Mutations in a nanobody modelled against clostridial inosine-5'-monophosphate dehydrogenase

The target was inosine-5'-monophosphate dehydrogenase from Clostridia.

Target sequence: MILARDIMTTDVVVVHPDDRVGDVVQLFVQEGVTSAVVIDKEGKIKGIITDGDIMAAVRQRRPVFVDLFNSLFVLEDNNDLTTKVQFLTPRPVKDIMTRRVIAVGEDASIAEIAGLMTDHKIKQVPVVREGQLIGLVRRHDIVQAVARNAT

Starting nanobody, numbered sequentially along the chain: QVQLQESGGGLVQAGGSLRLSCAASERTLSSYHMGWFRQAPGREREFLAQIYRSGGFTYYAESVKDRTTISRDNAKNTVYLEMNNLNADDTGIYFCAASKNSYFGLGSIIAYWGQGTQVTVSS

In silico complex, binder last:
Amino acid sequence: MILARDIMTTDVVVVHPDDRVGDVVQLFVQEGVTSAVVIDKEGKIKGIITDGDIMAAVRQRRPVFVDLFNSLFVLEDNNDLTTKVQFLTPRPVKDIMTRRVIAVGEDASIAEIAGLMTDHKIKQVPVVREGQLIGLVRRHDIVQAVARNAT
Amino acid sequence: QVQLQESGGGLVQAGGSLRLSCAASERTLSSYHMGWFRQAPGREREFLAQIYRSGGFTYYAESVKDRTTISRDNAKNTVYLEMNNLNADDTGIYFCAASKNSYFGLGSIIAYWGQGTQVTVSS
């Protein structure tokens, strides 16, 4: 039986809830990853931040309001991507991260993990031991394990 | 096969400063997240600080965050720890650590440990 601990990567990128989104974007590029597990100071998983979460936050409009003679006017929606990214840069990770994290123990079977991924439409599953993050199973890890086992 | 060697330990007066270096045996340190730990006599090893391999992220234990700086120089294959305003509770063996995993908390898997350097704080 192929288990989470047999296929997981231990090269896991983590960030913390109060980290700045702008710094996390830079980290994603530098590490060549599209997601990071969000943990608190005690090592408890608080969420996952993904490139999808960042793109969703970029899509939000923020109209500019002007107060003139006690009347409120909407000037225009700023569609410049650079400005939208700069608006996101100082926000904490906890404001945009995915909070519902589905994790497994190290003894979870590959079939259980694949089921969780399909049922919940998630691309990766953190692996925990006694409440502590020890690894990450990605879709690629499952595909590779299936390929090896077919021979 | 990364060998880590700490230096800069020794006797320091209370209120003084500590500057440690950790050099790697090979020019592979840029592939690792780096950290510093310490172990006081009769106590368990405790996390102090970490720096990501990219150098853009640093994290500190709450007890030392306001007086501690971790940095790295990948060109010199070296990581540094600076700590100010020392007191007797800072006495212990200080260890450099390397991991491909950016998580250095409780239960973490550390790939390589240094041999440690003794720091003794006198009043």
């Amino acid at each position: 039986m192929i288990l989470a601990r047999d296929i997981m990567t231990t090269d896991v990128v983590v960030v913390h809830p109060d980290d700045r989104v702008g710094d996390v974007v830079q980290l994603f590029v530098q590490e060549g990853v599209t997601s990071a597990v969000v943990i608190d100071k005690e090592g408890k998983i608080k969420g996952i931040i993904t490139d999808g979460d960042i793109m969703a936050a970029v899509r939000q409009r923020r109209p500019v309001f002007v107060d003139l003679f006690n009347s409120l006017f909407v000037l225009e929606d700023n569609n410049d991507l650079t400005t939208k990214v700069q608006f996101l840069t100082p926000r904490p990770v906890k404001d945009i991260m995915t909070r519902r994290v589905i994790a497994v123990g190290e003894d979870a079977s590959i079939a259980e993990i694949a089921g969780l991924m399909t049922d919940h439409k998630i691309k990766q599953v953190p692996v925990v031991r006694e409440g502590q993050l020890i690894g990450l199973v990605r879709r690629h890890d499952i595909v590779q394990a299936v390929a090896r086992n077919a021979t | 096969q990364v060998q880590l060697q700490e230096s800069g330990g020794g006797l320091v007066q209370a209120g003084g400063s500590l500057r440690l270096s950790c050099a790697a045996s090979e020019r592979t340190l840029s592939s690792y997240h780096m950290g510093w730990f310490r172990q006081a006599p009769g106590r368990e090893r405790e996390f102090l600080a970490q720096i990501y391999r990219s150098g853009g992220f640093t994290y500190y234990a709450e007890s030392v965050k306001d007086r501690t700086t971790i940095s790295r120089d990948n060109a010199k294959n070296t990581v540094y720890l600076e700590m100010n305003n020392l007191n007797a509770d800072d006495t212990g063996i200080y260890f450099c650590a390397a991991s491909k995993n950016s998580y250095f908390g409780l239960g973490s898997i550390i790939a390589y440990w240094g041999q440690g350097t003794q720091v003794t704080v006198s009043s």

All structures and effects described here were computed from models of the binding interface, and none was measured.

The F57L mutant had higher predicted affinity than the starting nanobody and became the template for further mutation. Phe57, in CDR2, had rested against the target's Asp19, Asp23, Val24 and Leu27. The smaller leucine kept all but Val24, while the nanobody's Tyr59 lost its hydrogen bond and packing with Asp19. These losses did not explain the gain.

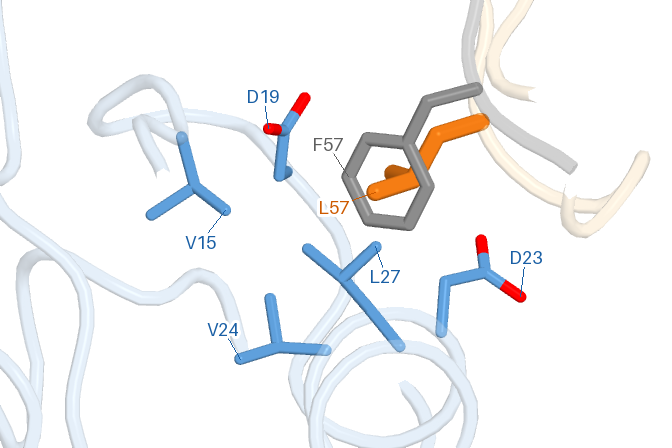
F57L beside target Asp19, Asp23, Val24 and Leu27, with the old side chain gray, the new one orange and target residues blue. These views use one predicted model apiece and draw its polar contacts as dashes; the text follows the consensus of the predictions, so the two can differ.

G105M lowered predicted affinity and was discarded. Gly105, in CDR3, had made no lasting contact, whereas methionine reached the target's Lys41. Lying against a flexible, charged side chain may have been poor compensation for accommodating the added bulk.

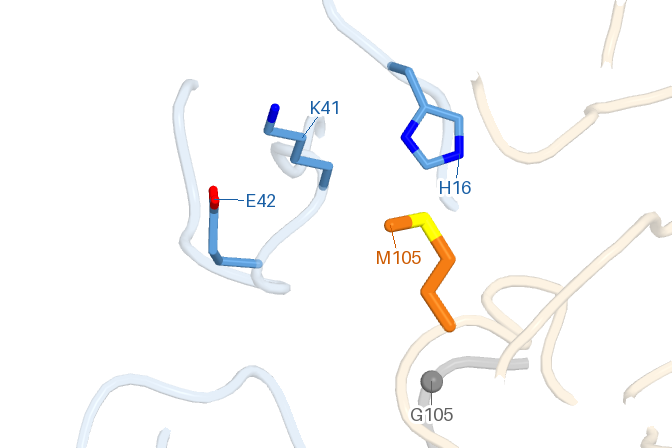
G105M with target His16, Lys41 and Glu42.

With S54G/G105M, predicted affinity was essentially unchanged, and the template stayed. Position 54, in CDR2, only grazed the target's Gln30 as either serine or glycine, but Met105 now met the target's hydrophobic Ile39 as well as Lys41. Glycine apparently offset the cost of methionine, though the two sat in different loops and the connection was unclear.

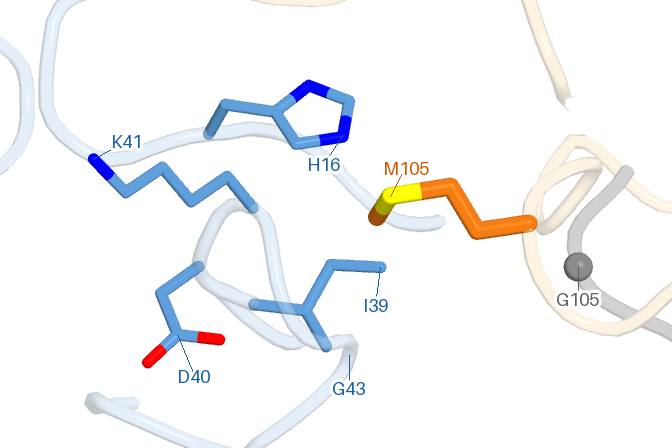
G105M in the double mutant, with target Ile39, Lys41 and their neighbors.

Y103N/G105M raised predicted affinity, and both mutations entered the template. Tyr103, in CDR3, had packed against the target's Val14, Ile39 and Leu133 and hydrogen-bonded to the Leu133 backbone. Asparagine preserved that bond and the Val14 contact, while Met105 settled against the target's Ile39 and Gly43. Since G105M alone had been unfavorable, the smaller residue at 103 plausibly made room for methionine to cover Ile39.

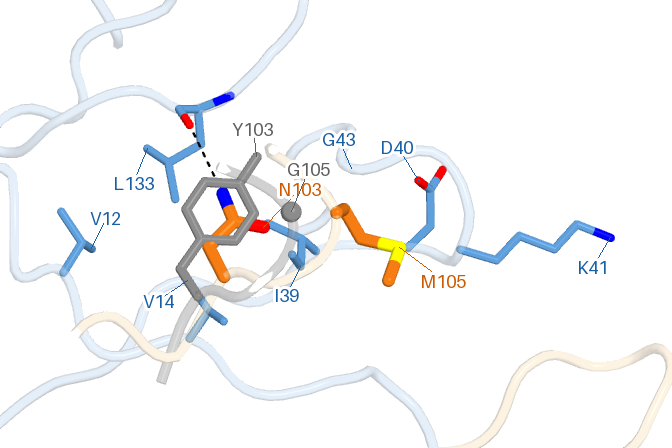
Y103N/G105M with target Val14, Ile39, Gly43 and Leu133.

Predicted affinity was much lower for G56L/K100Y, which was set aside. Gly56, in CDR2, had just brushed the target's Asp23, and leucine lay against its Gln26 and Gln30. Position 100, in CDR3, remained at the fringe of the target's Asp11. Lost glycine flexibility or the removal of a positive charge near Asp11 could have been responsible, but the two were not separated.

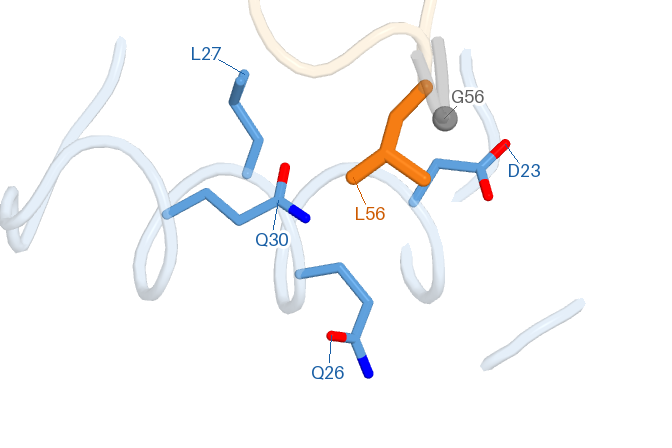
G56L with target Asp23, Gln26, Leu27 and Gln30.

The S54G/I109L mutant showed higher predicted affinity and replaced the template. Glycine gave up the hydrogen bond and packing that Ser54 made with the target's Gln30 in this template. Leu109, in CDR3, lightly touched the target's Leu133, where isoleucine had made no stable contact. Nearby, Asn103 gained target Ile39, Met105 gained target His16, and Leu106 moved from target Ile134 to Gln132. CDR3 may have seated better, although neither mutation could be credited alone.

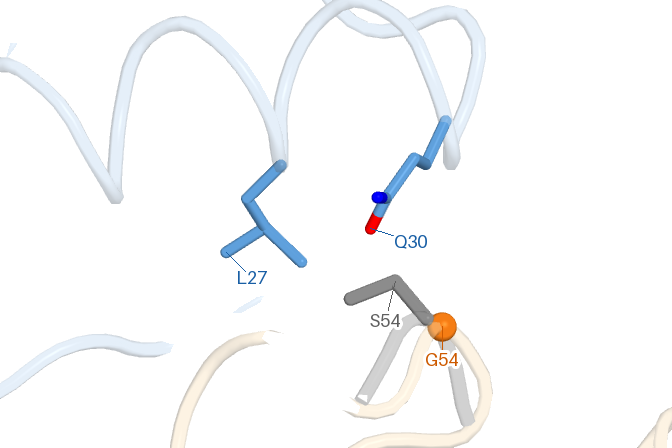
S54G with target Leu27 and Gln30.

R53H/L106P brought a large drop in predicted affinity and was not kept. Arg53, in CDR2, had formed a salt bridge with the target's Glu31; histidine, usually uncharged, offered a hydrogen bond and packing instead. Proline at 106 gave up leucine's packing against the target's Gln132. Both the lost charge pair and proline's restriction of the CDR3 backbone were plausible causes.

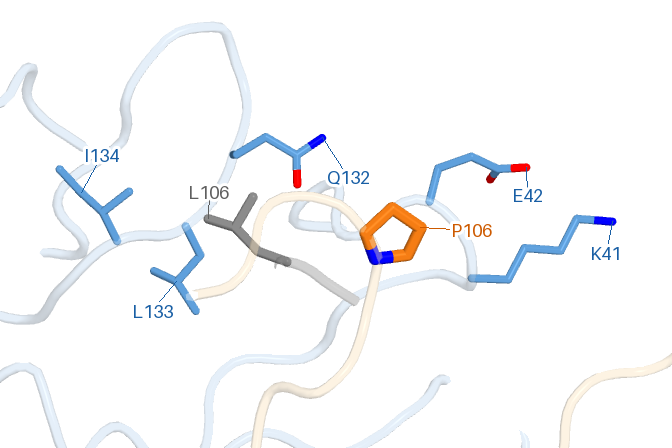
L106P with target Lys41, Glu42 and Gln132.

For L57F/Y59I, predicted affinity was lower, so the template was retained. Phenylalanine added the target's Val15, Val24 and Leu27 to leucine's contacts with Asp19 and Asp23. Isoleucine at 59, also in CDR2, touched the target's His16 as tyrosine had. Wider contact again failed to favor Phe57, though the loss of the tyrosine ring may also have contributed.

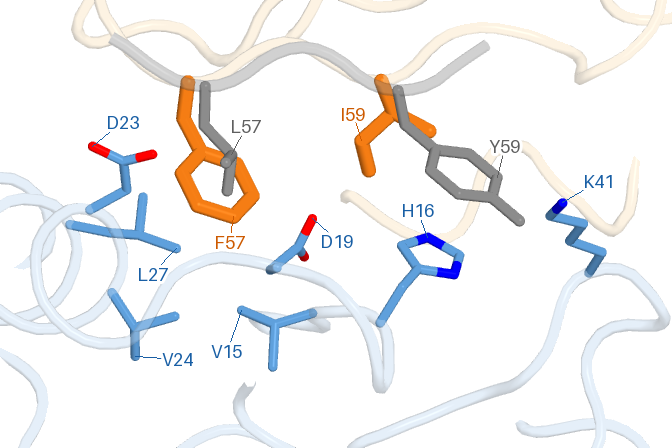
L57F/Y59I with target Val15, His16, Asp19, Asp23, Val24 and Leu27.

Y52M/L106Q was rejected, with predicted affinity far below that of the template. Tyr52, in CDR2, had both packed against the target's Leu27 and hydrogen-bonded to its Val14 backbone. Methionine, lacking a hydroxyl, preserved only the packing. Gln106 stayed against the target's Gln132 and added a hydrogen bond to it. The lost tyrosine bond was thus the likelier cause, though it was not tested alone.

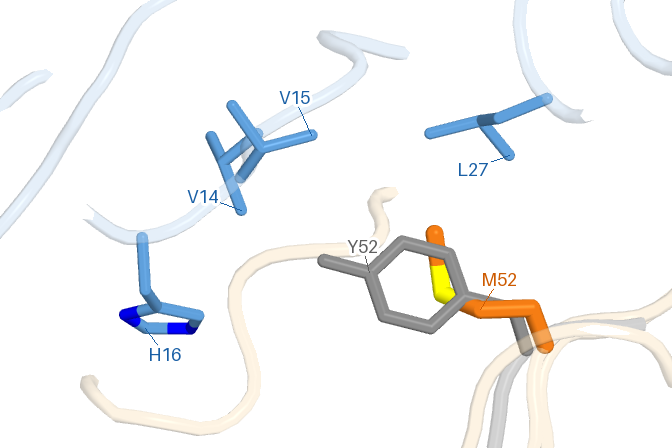
Y52M with target Val14, Val15, His16 and Leu27.

L57Q left predicted affinity about level and was not adopted. Glutamine lay against the target's Leu27 instead of Asp19 and Asp23, while the nanobody's Arg53 gained a salt bridge to target Asp11 and Met105 lost target His16. Position 57 evidently did not require a hydrophobic side chain.

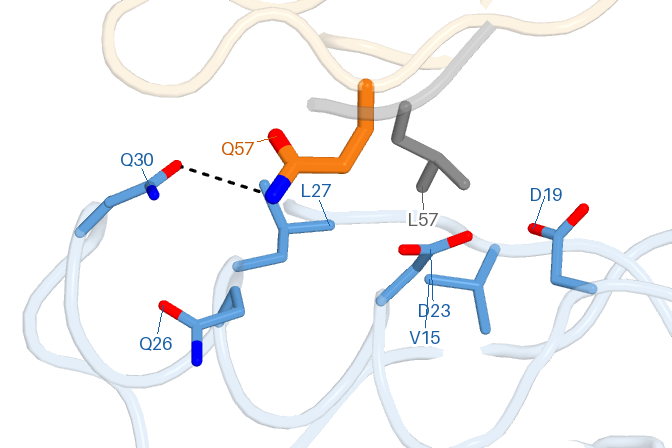
L57Q with target Asp19, Asp23 and Leu27.

Predicted affinity fell with R53L, and arginine was kept. Leucine packed against the target's Gln30 and Glu31 but could not form the salt bridge. The nanobody's His33 picked up a hydrogen bond to Glu31, while Ser102, Asn103 and Met105 each lost some contact with the target. This single mutation suggested that a positive charge suited Glu31 better than a hydrocarbon surface did.

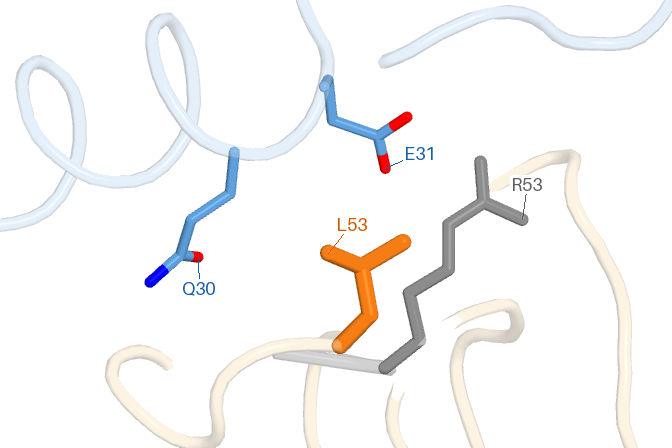
R53L with target Gln30 and Glu31.

L106N made no appreciable difference to predicted affinity, and the template stood. Asparagine only skimmed the target's Gln132, where leucine had packed. Ser102 also lost its main-chain hydrogen bond with target Val12, and Asn103 its bond to target Leu133. The contacts did not explain this tolerance, but leucine appeared dispensable at 106.

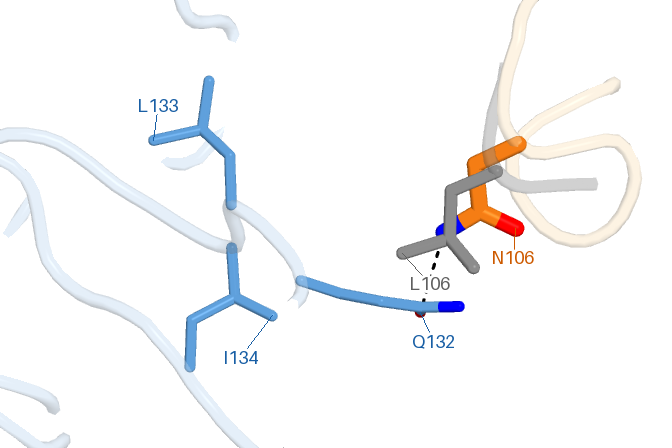
L106N with target Gln132, Leu133 and Ile134.

The G54S/L57Y mutant roughly matched the template in predicted affinity and did not replace it. Serine restored the hydrogen bond and packing with the target's Gln30. Tyrosine left the target's Asp23, packed against Val15, Asp19 and Leu27, and hydrogen-bonded to Asp19, while Asn103 lost target Val14. The new hydrogen bonds brought no net benefit, perhaps because these polar groups were equally well satisfied by water.

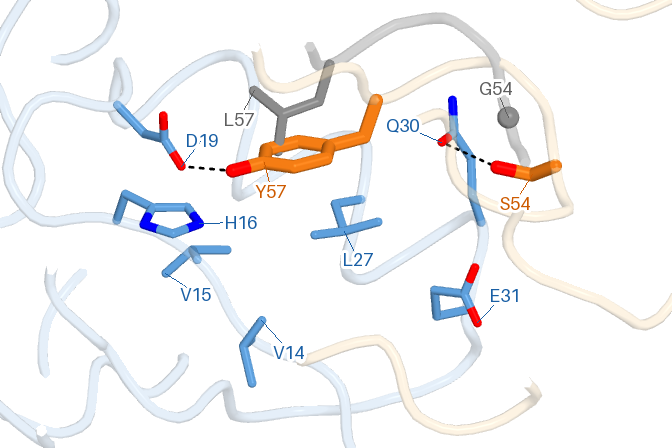
G54S/L57Y with target Val15, Asp19, Leu27 and Gln30.

S102Y/N103S lowered predicted affinity sharply and was discarded. In the template, Ser102 hydrogen-bonded to the backbone of the target's Val12 and Val14, while Asn103 packed against Val14 and Ile39 and bonded to Leu133. The mutant could not be placed reliably on the target, so its contacts were unknown. Tyrosine may have been too large for serine's close approach to the backbone, and serine too short to replace asparagine.

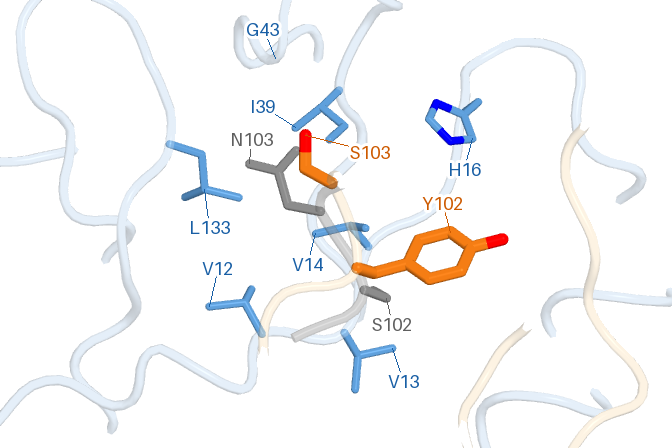
S102Y/N103S with target Val12, Val14, Ile39 and Leu133.

L57I gave lower predicted affinity, so leucine remained. Isoleucine kept the target's Asp23 but exchanged Asp19 for Leu27, and Ser102 lost its main-chain bond with target Val12. That bond had also disappeared without penalty in L106N, so a poorer fit of the side chain, which branches next to the backbone, was the more plausible explanation.

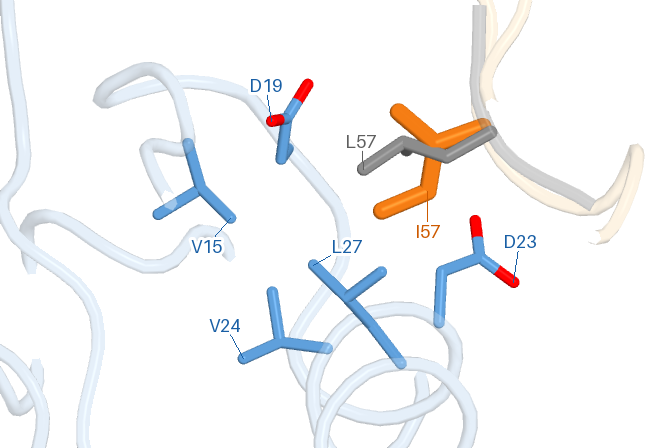
L57I with target Asp19, Asp23 and Leu27.

With K100R, predicted affinity held steady, and the mutation was not carried forward. Arginine, like lysine, made only glancing contact with the target's Asp11. The exchange preserved the charge and left the other contacts as they were.

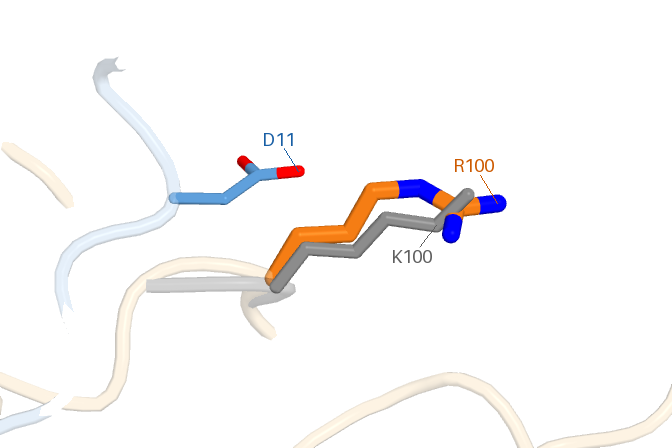
K100R with target Asp11.

The predicted affinity of L57S/Y59I was far lower, and the template was again retained. Leu57 had covered the target's Asp19 and Asp23, and Tyr59 its His16, but the mutant yielded no dependable binding arrangement. Since L57F/Y59I had fared less badly, serine was probably too small at 57, at least alongside Ile59.

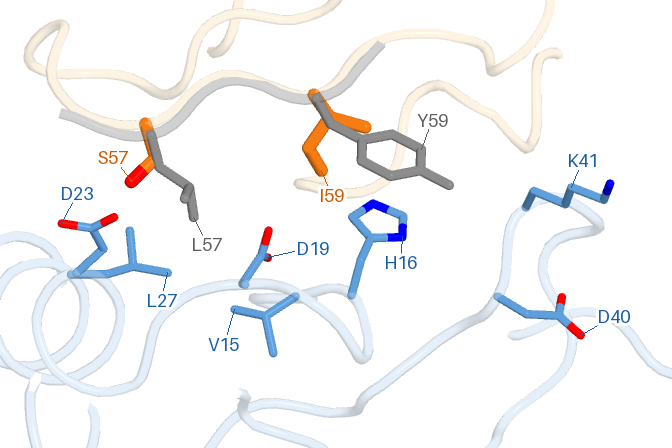
L57S/Y59I superimposed on the template's pose, with target His16, Asp19 and Asp23.

The best design overall was therefore S54G/F57L/Y103N/G105M/I109L, which had a confidently modelled interface and much higher predicted affinity than the starting nanobody.

Final sequence: QVQLQESGGGLVQAGGSLRLSCAASERTLSSYHMGWFRQAPGREREFLAQIYRGGGLTYYAESVKDRTTISRDNAKNTVYLEMNNLNADDTGIYFCAASKNSNFMLGSLIAYWGQGTQVTVSS

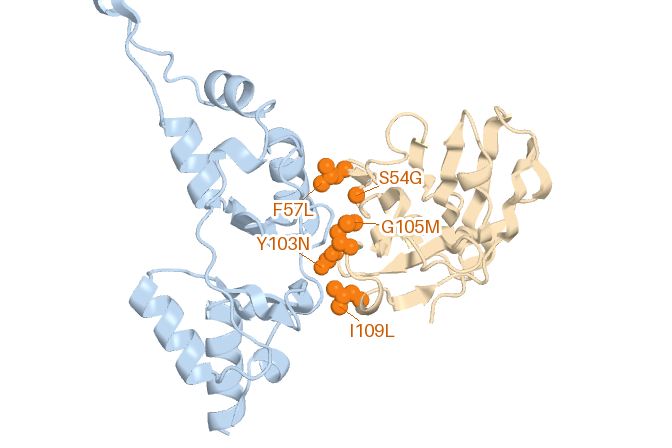
The final complex, with the target pale blue, the nanobody pale orange and side chains that differ from the start as orange spheres.

For this target, the predictions favored a binder that engaged exposed backbone and covered the hydrophobic surface beside it. In CDR2, that meant tyrosine at 52, bonding to target Val14 and packing against Leu27, and a positively charged arginine at 53 opposite target Glu31. Leucine suited position 57, against target Asp19 and Asp23, with glutamine a comparable alternative, and Tyr59 covered target His16. In CDR3, Asn101 and the small Ser102 bonded to the backbone of target Thr10, Val12 and Val14. A compact asparagine at 103 bonded to target Leu133 and was favored together with methionine at 105, which spanned target His16, Ile39, Lys41 and Gly43. Gly54 and Leu109 were favored as a pair, while position 100 accepted arginine and 106 accepted asparagine.

The predictions disfavored leucine at 53, phenylalanine or isoleucine at 57, and Met105 introduced on its own. Double mutants also argued, without isolating the cause, against replacing Tyr52 or Tyr59, adding bulk at 56 or 102, removing the charge at 100, placing serine at 57 or 103, and putting proline at 106. More contacts did not reliably mean higher predicted affinity, and the value of a side chain could depend on its neighbors.